Biochemist: A tryptophan sits in a loop between a helix and a strand of our target, a bacterial ACT domain-containing protein.

The target sequence is MPRVKQISAWVADRPGVMGEVADALGQKGVSIRAFMASVLDGRGFLRMVVDKPAAARRALTAHGWEITEDEVVEVTLPDRPGALGEVADRLGAKGINVQYAYVGTAGSAKQVNLYLAVADVAAALRALR

The starting minibinder is MVLSKEFKSKGNTYKIEAEKLDDGRKKLSLFKYDKKKKKFDKPVAVIIGKLTEEEHDDIMEDFAVNAGDKKVEEEGKKFKKEVFDNLQ

The two are predicted to dock like this:
Amino acid sequence: MPRVKQISAWVADRPGVMGEVADALGQKGVSIRAFMASVLDGRGFLRMVVDKPAAARRALTAHGWEITEDEVVEVTLPDRPGALGEVADRLGAKGINVQYAYVGTAGSAKQVNLYLAVADVAAALRALR
Amino acid sequence: MVLSKEFKSKGNTYKIEAEKLDDGRKKLSLFKYDKKKKKFDKPVAVIIGKLTEEEHDDIMEDFAVNAGDKKVEEEGKKFKKEVFDNLQ
Repeated sequence: MPRVKQISAWVADRPGVMGEVADALGQKGVSIRAFMASVLDGRGFLRMVVDKPAAARRALTAHGWEITEDEVVEVTLPDRPGALGEVADRLGAKGINVQYAYVGTAGSAKQVNLYLAVADVAAALRALR
Repeated sequence: MVLSKEFKSKGNTYKIEAEKLDDGRKKLSLFKYDKKKKKFDKPVAVIIGKLTEEEHDDIMEDFAVNAGDKKVEEEGKKFKKEVFDNLQ
């Protein structure tokens, strides 16, 4: 629950590449729970949380994309204005820097999952208890 | 430090590289010798992570699927001891 695997892929920065990644995962029955895409130094960089990380790694590796795996903190929040800011403020008050964050689907329509990249996952988890 | 294991299978020459990055993660790369360029060119698969010994074996299976050659998995698994003994 509190820590999950993030899979990242470096891809060509061209039209359709995000669809190619999504299709590769879908063909293997992998669901994307959260997704963030950016362009860095002329390349696409995709971060995602999926339901089946090992299957995702296999599918993406078969297409030759460079894959990185990291741990991130997963926080389930009520889907209401200000909820993300409240968590960020709690971490800030405890001296935990959030390097980046993104949101994804949760198990309930009234909830969202927040994914937090931090240097020390264990410390962040303690700060949020 | 970059460790490597080179081997031949089915008329191809492959190389698997393992490297510990400055942030403590391991980088595993699969290369296939490019006969037209007469060198190993860009890797055909790359995975970076903190990677356990079990994950190493899973990744070698994934590399074998990428290559279409089960020998890649076999040789990659034999390489594991060297990787974990030397790349902390």

Structural biologist: Every complex here is a model, so all binding outcomes are predictions, not measurements. We compare each design with the reference, the best so far. Initially that is the starting binder, which has no reliable placement on the target.

Biochemist: What happens with R25Q, in the binder's third strand, and L51N, in a loop?

Structural biologist: The pair is predicted to be damaging. Neutral amides replace a positive charge and a hydrophobic side chain, but neither design docks convincingly, so contacts cannot explain why.

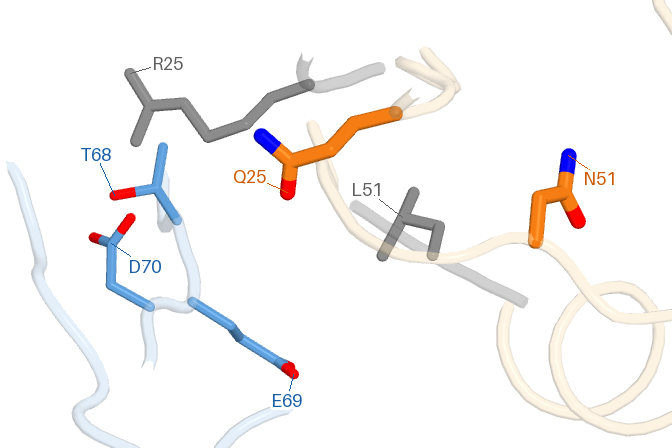
R25Q and L51N with target Thr68, Glu69 and Asp70; old side chains are gray, new ones orange and target residues blue. These views use one predicted model apiece and draw its polar contacts as dashes; the text goes by what most predictions agree on, which may be fewer bonds.

Biochemist: And A45L in the fourth strand, with E61V in the helix?

Structural biologist: These are predicted to be harmful. Both add hydrophobic surface, yet no dependable interface appears.

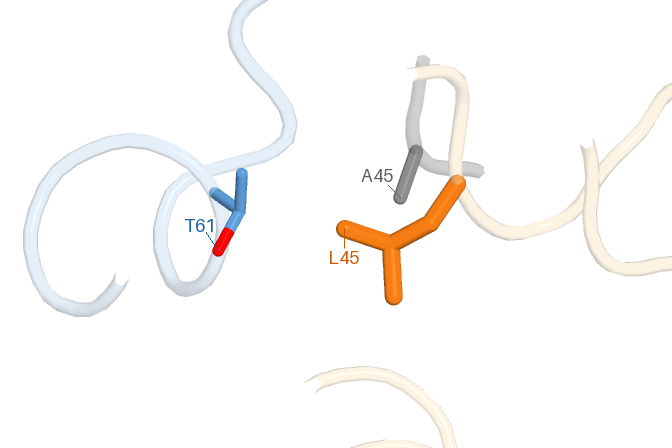
A45L with target Thr61.

Biochemist: What about histidines in the third and fourth strands, R25H and V46H?

Structural biologist: The prediction is that they are damaging. Histidine can donate or accept hydrogen bonds, but the pose is too uncertain to identify partners.

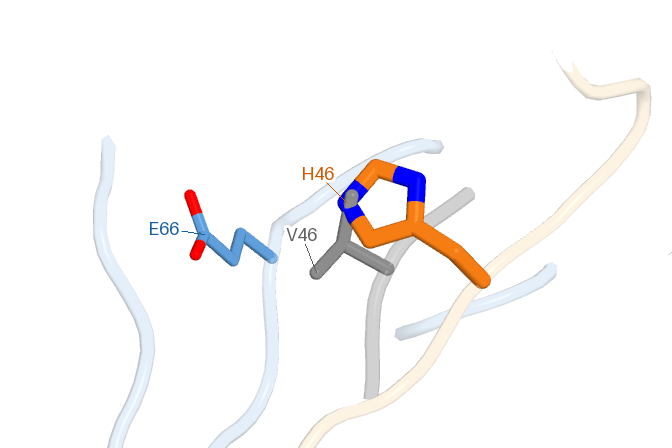
V46H with target Glu66.

Biochemist: How do I47R, in the fourth strand, and D58H, in the helix, fare?

Structural biologist: Together they are predicted to be harmful. The binder becomes more positive without finding a settled position.

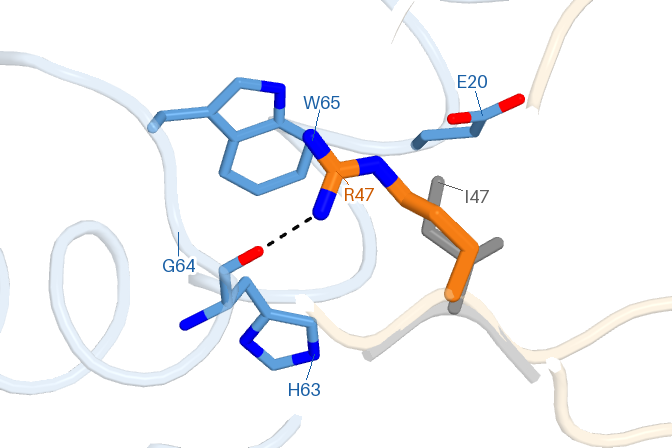
I47R with target Glu20, His63, Gly64 and Trp65, the old binder overlaid on the new pose.

Biochemist: Suppose the helix takes D62Y and F63L.

Structural biologist: That is predicted to be damaging. An aromatic ring replaces an acid while its neighbor loses a ring, and docking remains unresolved.

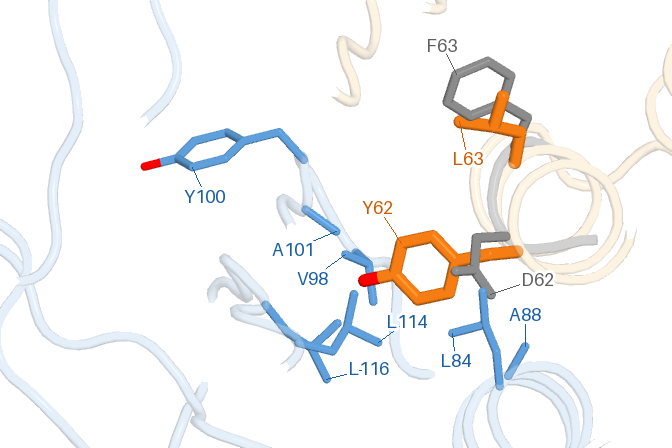
D62Y and F63L with target Leu84, Val98 and Tyr100, the old binder overlaid on the new pose.

Biochemist: What of V44Y and V46Y, both in the fourth strand?

Structural biologist: The tyrosines are predicted to be harmful. They should project bulky rings from the same face of the strand, but there are no trustworthy contacts to interpret.

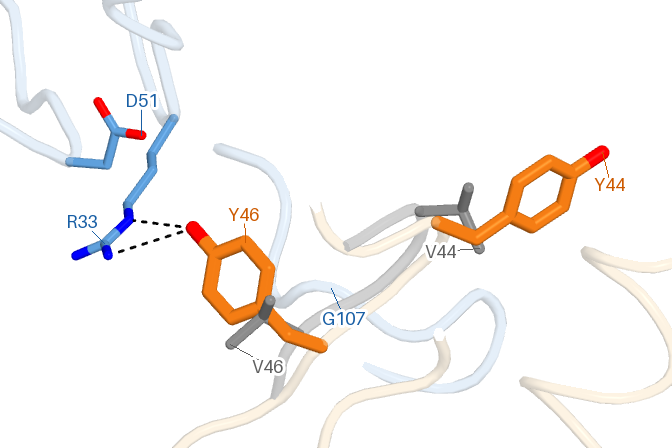
V44Y and V46Y with target Arg33, Asp51 and Gly107, the old binder overlaid on the new pose.

Biochemist: And I48Y, further along that strand, with D58Q?

Structural biologist: This design's replacements are predicted to be damaging. Adding a ring and removing a helix charge leaves the placement ambiguous.

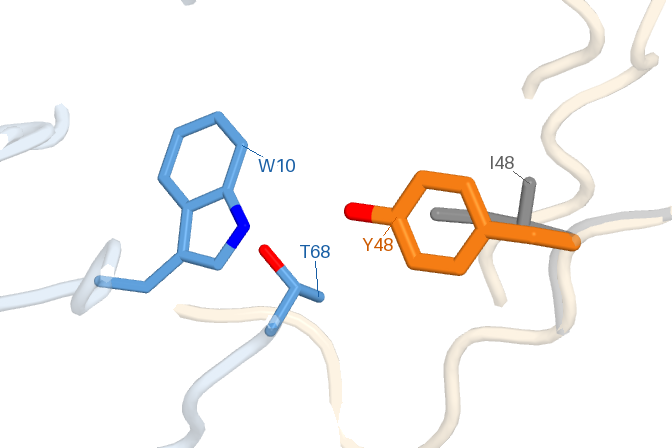
I48Y with target Trp10 and Thr68, the old binder overlaid on the new pose.

Biochemist: How does the helix respond to E55D and D62I?

Structural biologist: The effect is predicted to be harmful. One acid shortens and another becomes hydrophobic, with no credible complex to show the cause.

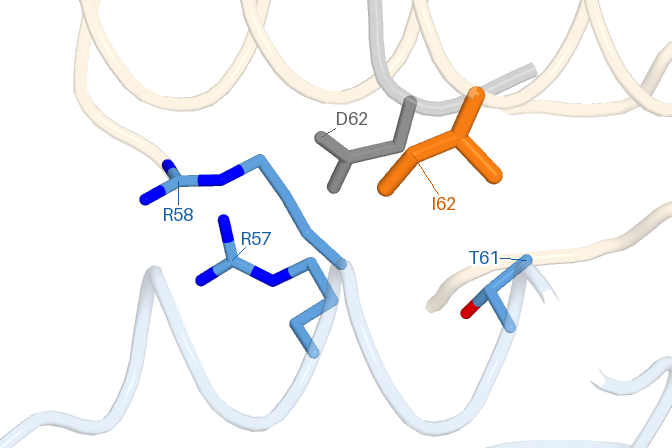
D62I with target Arg57, Arg58 and Thr61.

Biochemist: What do I47M in the strand and I59M in the helix do?

Structural biologist: They are predicted to be damaging. Methionine is more flexible than isoleucine, but that adaptability yields no defined fit.

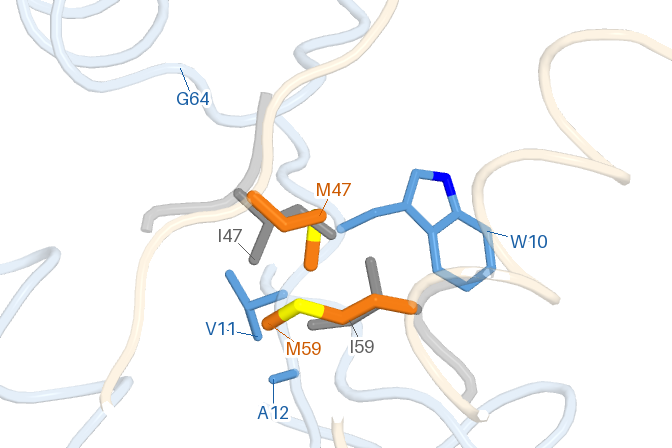
I47M and I59M with target Trp10, Val11, Ala12 and Gly64, the old binder overlaid on the new pose.

Biochemist: Consider I47E, with G49K in the loop just after the strand.

Structural biologist: Introducing these opposite charges is predicted to be harmful. The pose stays uncertain, so neither can be assigned a salt bridge.

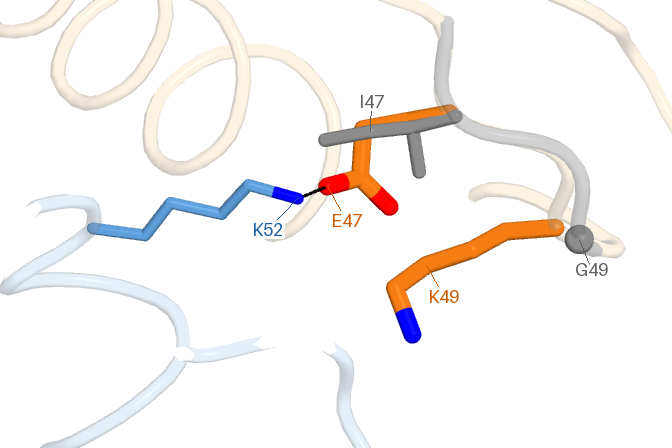
I47E and G49K with target Lys52, the old binder overlaid on the new pose.

Biochemist: And I47E with V44A instead?

Structural biologist: That too is predicted to be damaging, again without reliable docking. Glutamate is common to both designs, but never appears alone, so its role is unclear.

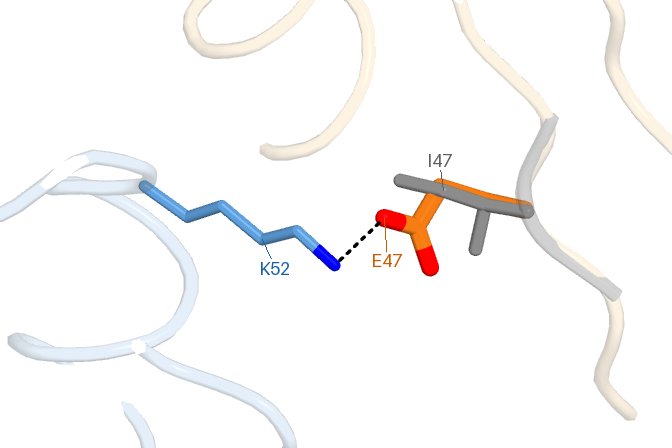
I47E with target Lys52, the old binder overlaid on the new pose.

Biochemist: What about R25L and E55R?

Structural biologist: Their combination is predicted to be harmful. The third strand loses an arginine and the helix gains one, with no firm contacts to explain the decline. The starting binder remains the reference.

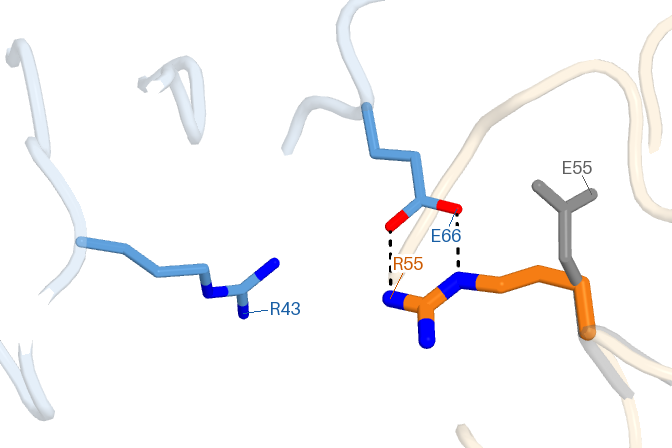
E55R with target Arg43 and Glu66, the old binder overlaid on the new pose.

Biochemist: How do V44T and I47T, in the fourth strand, fare?

Structural biologist: They are predicted to be highly advantageous, and this design becomes the reference. A defined pose emerges, with binder Thr44 brushing target Gly64, and binder Thr47 lightly touching target Arg57, Thr61 and Ile67. The strand also makes backbone hydrogen bonds to target Ile67.

Like valine and isoleucine, threonine branches at the beta carbon and suits strands, but it adds a hydroxyl. That may fit this partly polar surface better, although such light contacts hardly explain the size of the gain, and neither replacement can be credited alone.

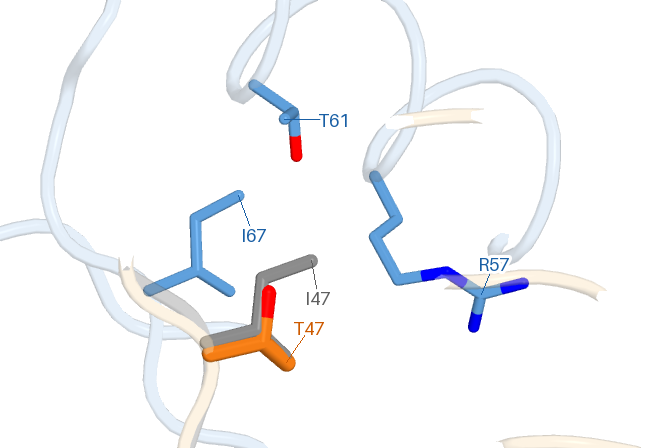
I47T with target Arg57, Thr61 and Ile67.

Biochemist: Keeping those threonines, what about P43K, early in the strand, and G49P, just beyond it?

Structural biologist: These are predicted to be very helpful, giving a new reference. Binder Lys43 grazes target Gly64, where proline had no lasting contact, and Pro49 skims target Glu69 as glycine did.

The larger changes lie nearby. Binder Lys42 gains a salt bridge to target Glu66, and Thr44 packs against target Thr61 and Gly64. Binder Val46 leaves target Glu66, and both it and Ile48 lose their backbone bonds to target Ile67, which now pairs with binder Ala45 and Thr47. This suggests the strand has shifted register. Removing one proline may free the backbone while adding another stiffens the loop, but their contributions cannot be separated.

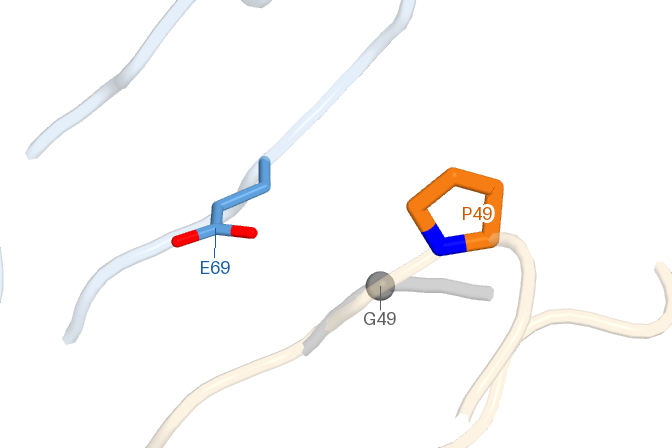
G49P with target Glu69.

Biochemist: From that reference, what do K43A and A45I do to the strand?

Structural biologist: They are predicted to be severely damaging. Binder Ala43 loses lysine's light touch on target Gly64. Ile45, like alanine, lies against target Glu66 and bonds to the Ile67 backbone. However, binder Lys42 loses its salt bridge, and Thr44 loses both its packing on target Gly64 and its hydrogen bond to the Trp65 backbone. Either replacement might be loosening this end of the strand.

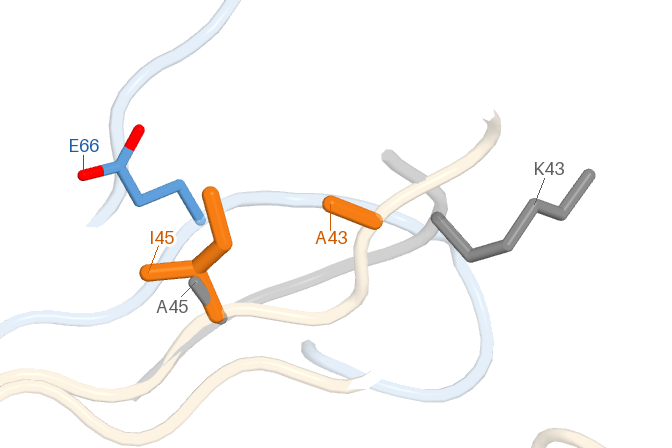
K43A and A45I with target Glu66.

Biochemist: And A45K, with N66M in the helix?

Structural biologist: The pair is predicted to be very harmful. Binder Lys45 keeps alanine's contacts but forms no salt bridge with target Glu66. Binder Asn66 donates a hydrogen bond to the target Thr61 backbone; methionine lacks that amide and rests against target Ala62 and Gly64 instead.

Binder Val46 gains packing on target Thr61, and Asp58 gains packing and a salt bridge with target Arg58. Meanwhile the Lys42 bridge disappears, binder Thr44 leaves target Thr61, and Ile59 leaves target Arg57. The new contacts apparently do not compensate. Both larger residues at position 45 accompany loss of the Lys42 bridge, hinting at crowding, though each comes with another replacement.

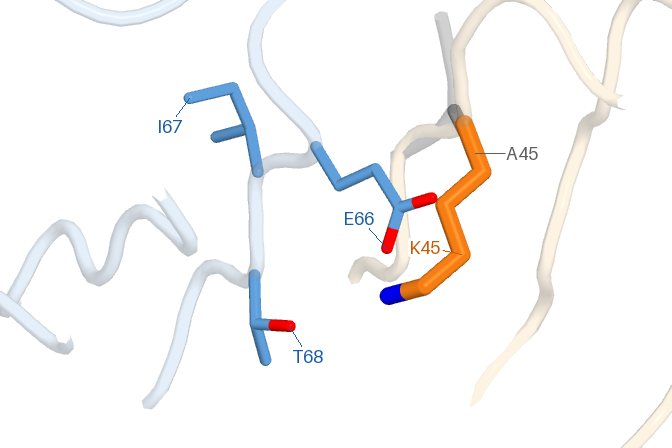
A45K with target Glu66, Ile67 and Thr68.

Biochemist: What if T44V and P49G restore those starting residues?

Structural biologist: That is predicted to be strongly damaging, and the binder loses its defined pose. In the reference, Thr44 nestles against target Thr61 and Gly64 and bonds to the Trp65 backbone, while Pro49 only grazes target Glu69. Valine has threonine's shape without its hydroxyl, so the missing bond is a plausible cause. Glycine's flexibility could also contribute.

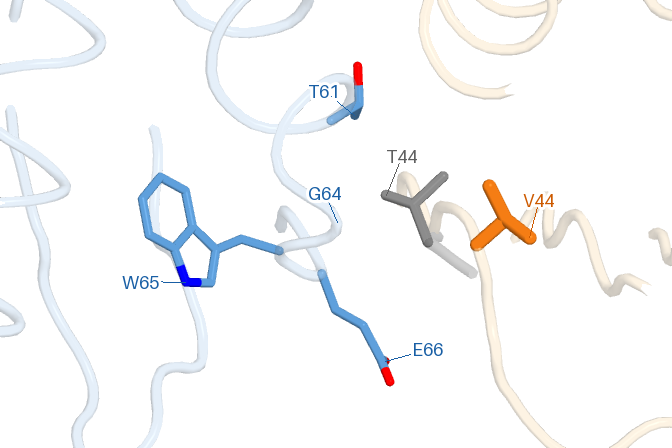
T44V with target Thr61, Gly64, Trp65 and Glu66, the variant overlaid on the earlier design's pose.

Biochemist: How about T44W, with V65R in the helix?

Structural biologist: The result is predicted to be extremely harmful, with no reliable placement left. Tryptophan is much larger than threonine and also lacks its hydroxyl, so it probably cannot reproduce that close fit. Binder Val65 lightly touches target Arg58 and Ala62, so arginine there could also bring like charges together.

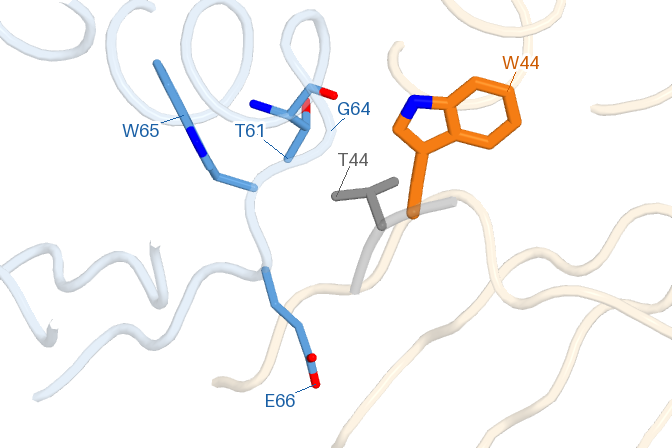
T44W with target Thr61, Gly64, Trp65 and Glu66.

Biochemist: And V46I in the strand, with D62F in the helix?

Structural biologist: These are predicted to be heavily damaging, and docking becomes uncertain. In the reference, binder Val46 leans on target Arg57, while Asp62 forms salt bridges with target Arg57 and Arg58 and packs against the latter. Phenylalanine cannot supply that negative charge, a likely cost, although isoleucine's extra bulk may matter too.

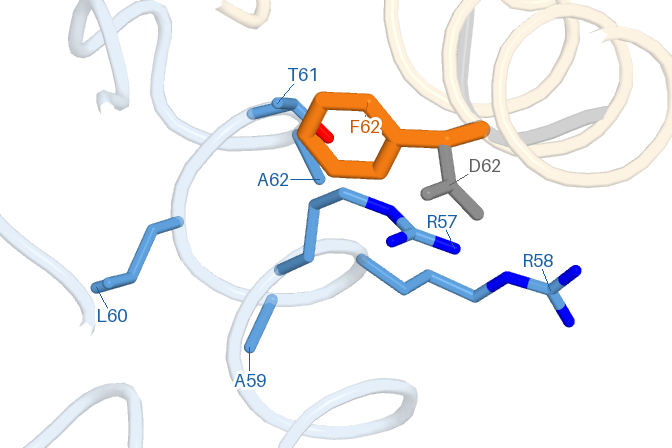
D62F with target Arg57, Arg58, Thr61 and Ala62, the variant overlaid on the earlier design's pose.

Biochemist: Which design is best overall?

Structural biologist: The one carrying P43K, V44T, I47T and G49P. It is predicted to be far better than the start, with a confidently modeled interface.

Its sequence is MVLSKEFKSKGNTYKIEAEKLDDGRKKLSLFKYDKKKKKFDKKTAVTIPKLTEEEHDDIMEDFAVNAGDKKVEEEGKKFKKEVFDNLQ

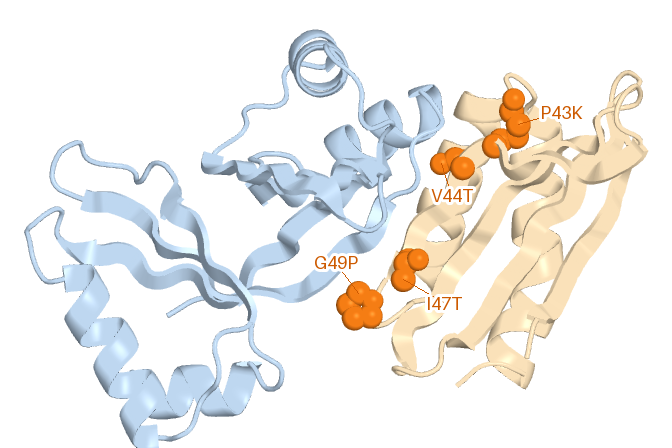
The whole final complex, with the target pale blue, the binder pale orange and side chains differing from the start as orange spheres.

Biochemist: So what does this target want from a binder?

Structural biologist: The predictions favor a strand pairing with the target's own, through backbone bonds from binder Ala45 to target Ile67 and from binder Thr47 to target Ile67 and Glu69. They favor threonine at 47, against target Thr68, and at 44, where a small hydroxyl-bearing side chain can reach the Trp65 backbone. Lys43 and Pro49 flank this stretch as a favored pair.

Around it, the model matches charges: binder Glu61 with target Arg58, binder Asp62 with target Arg57 and Arg58, binder Lys42 with target Glu66, and binder Arg25 with target Asp70. Hydrophobic binder residues Val46 and Ile59 cover target Arg57, Ile48 rests on target Glu69, and the amide of binder Asn66 bonds to the target Thr61 backbone. Binder Glu55 lies near target Glu69, a possible remaining repulsion.

Because replacements come in pairs, the cautions are inferences. The predictions argue against losing the hydroxyl at 44, enlarging 45, putting a positive charge at 65, or making Asp62 or Asn66 hydrophobic.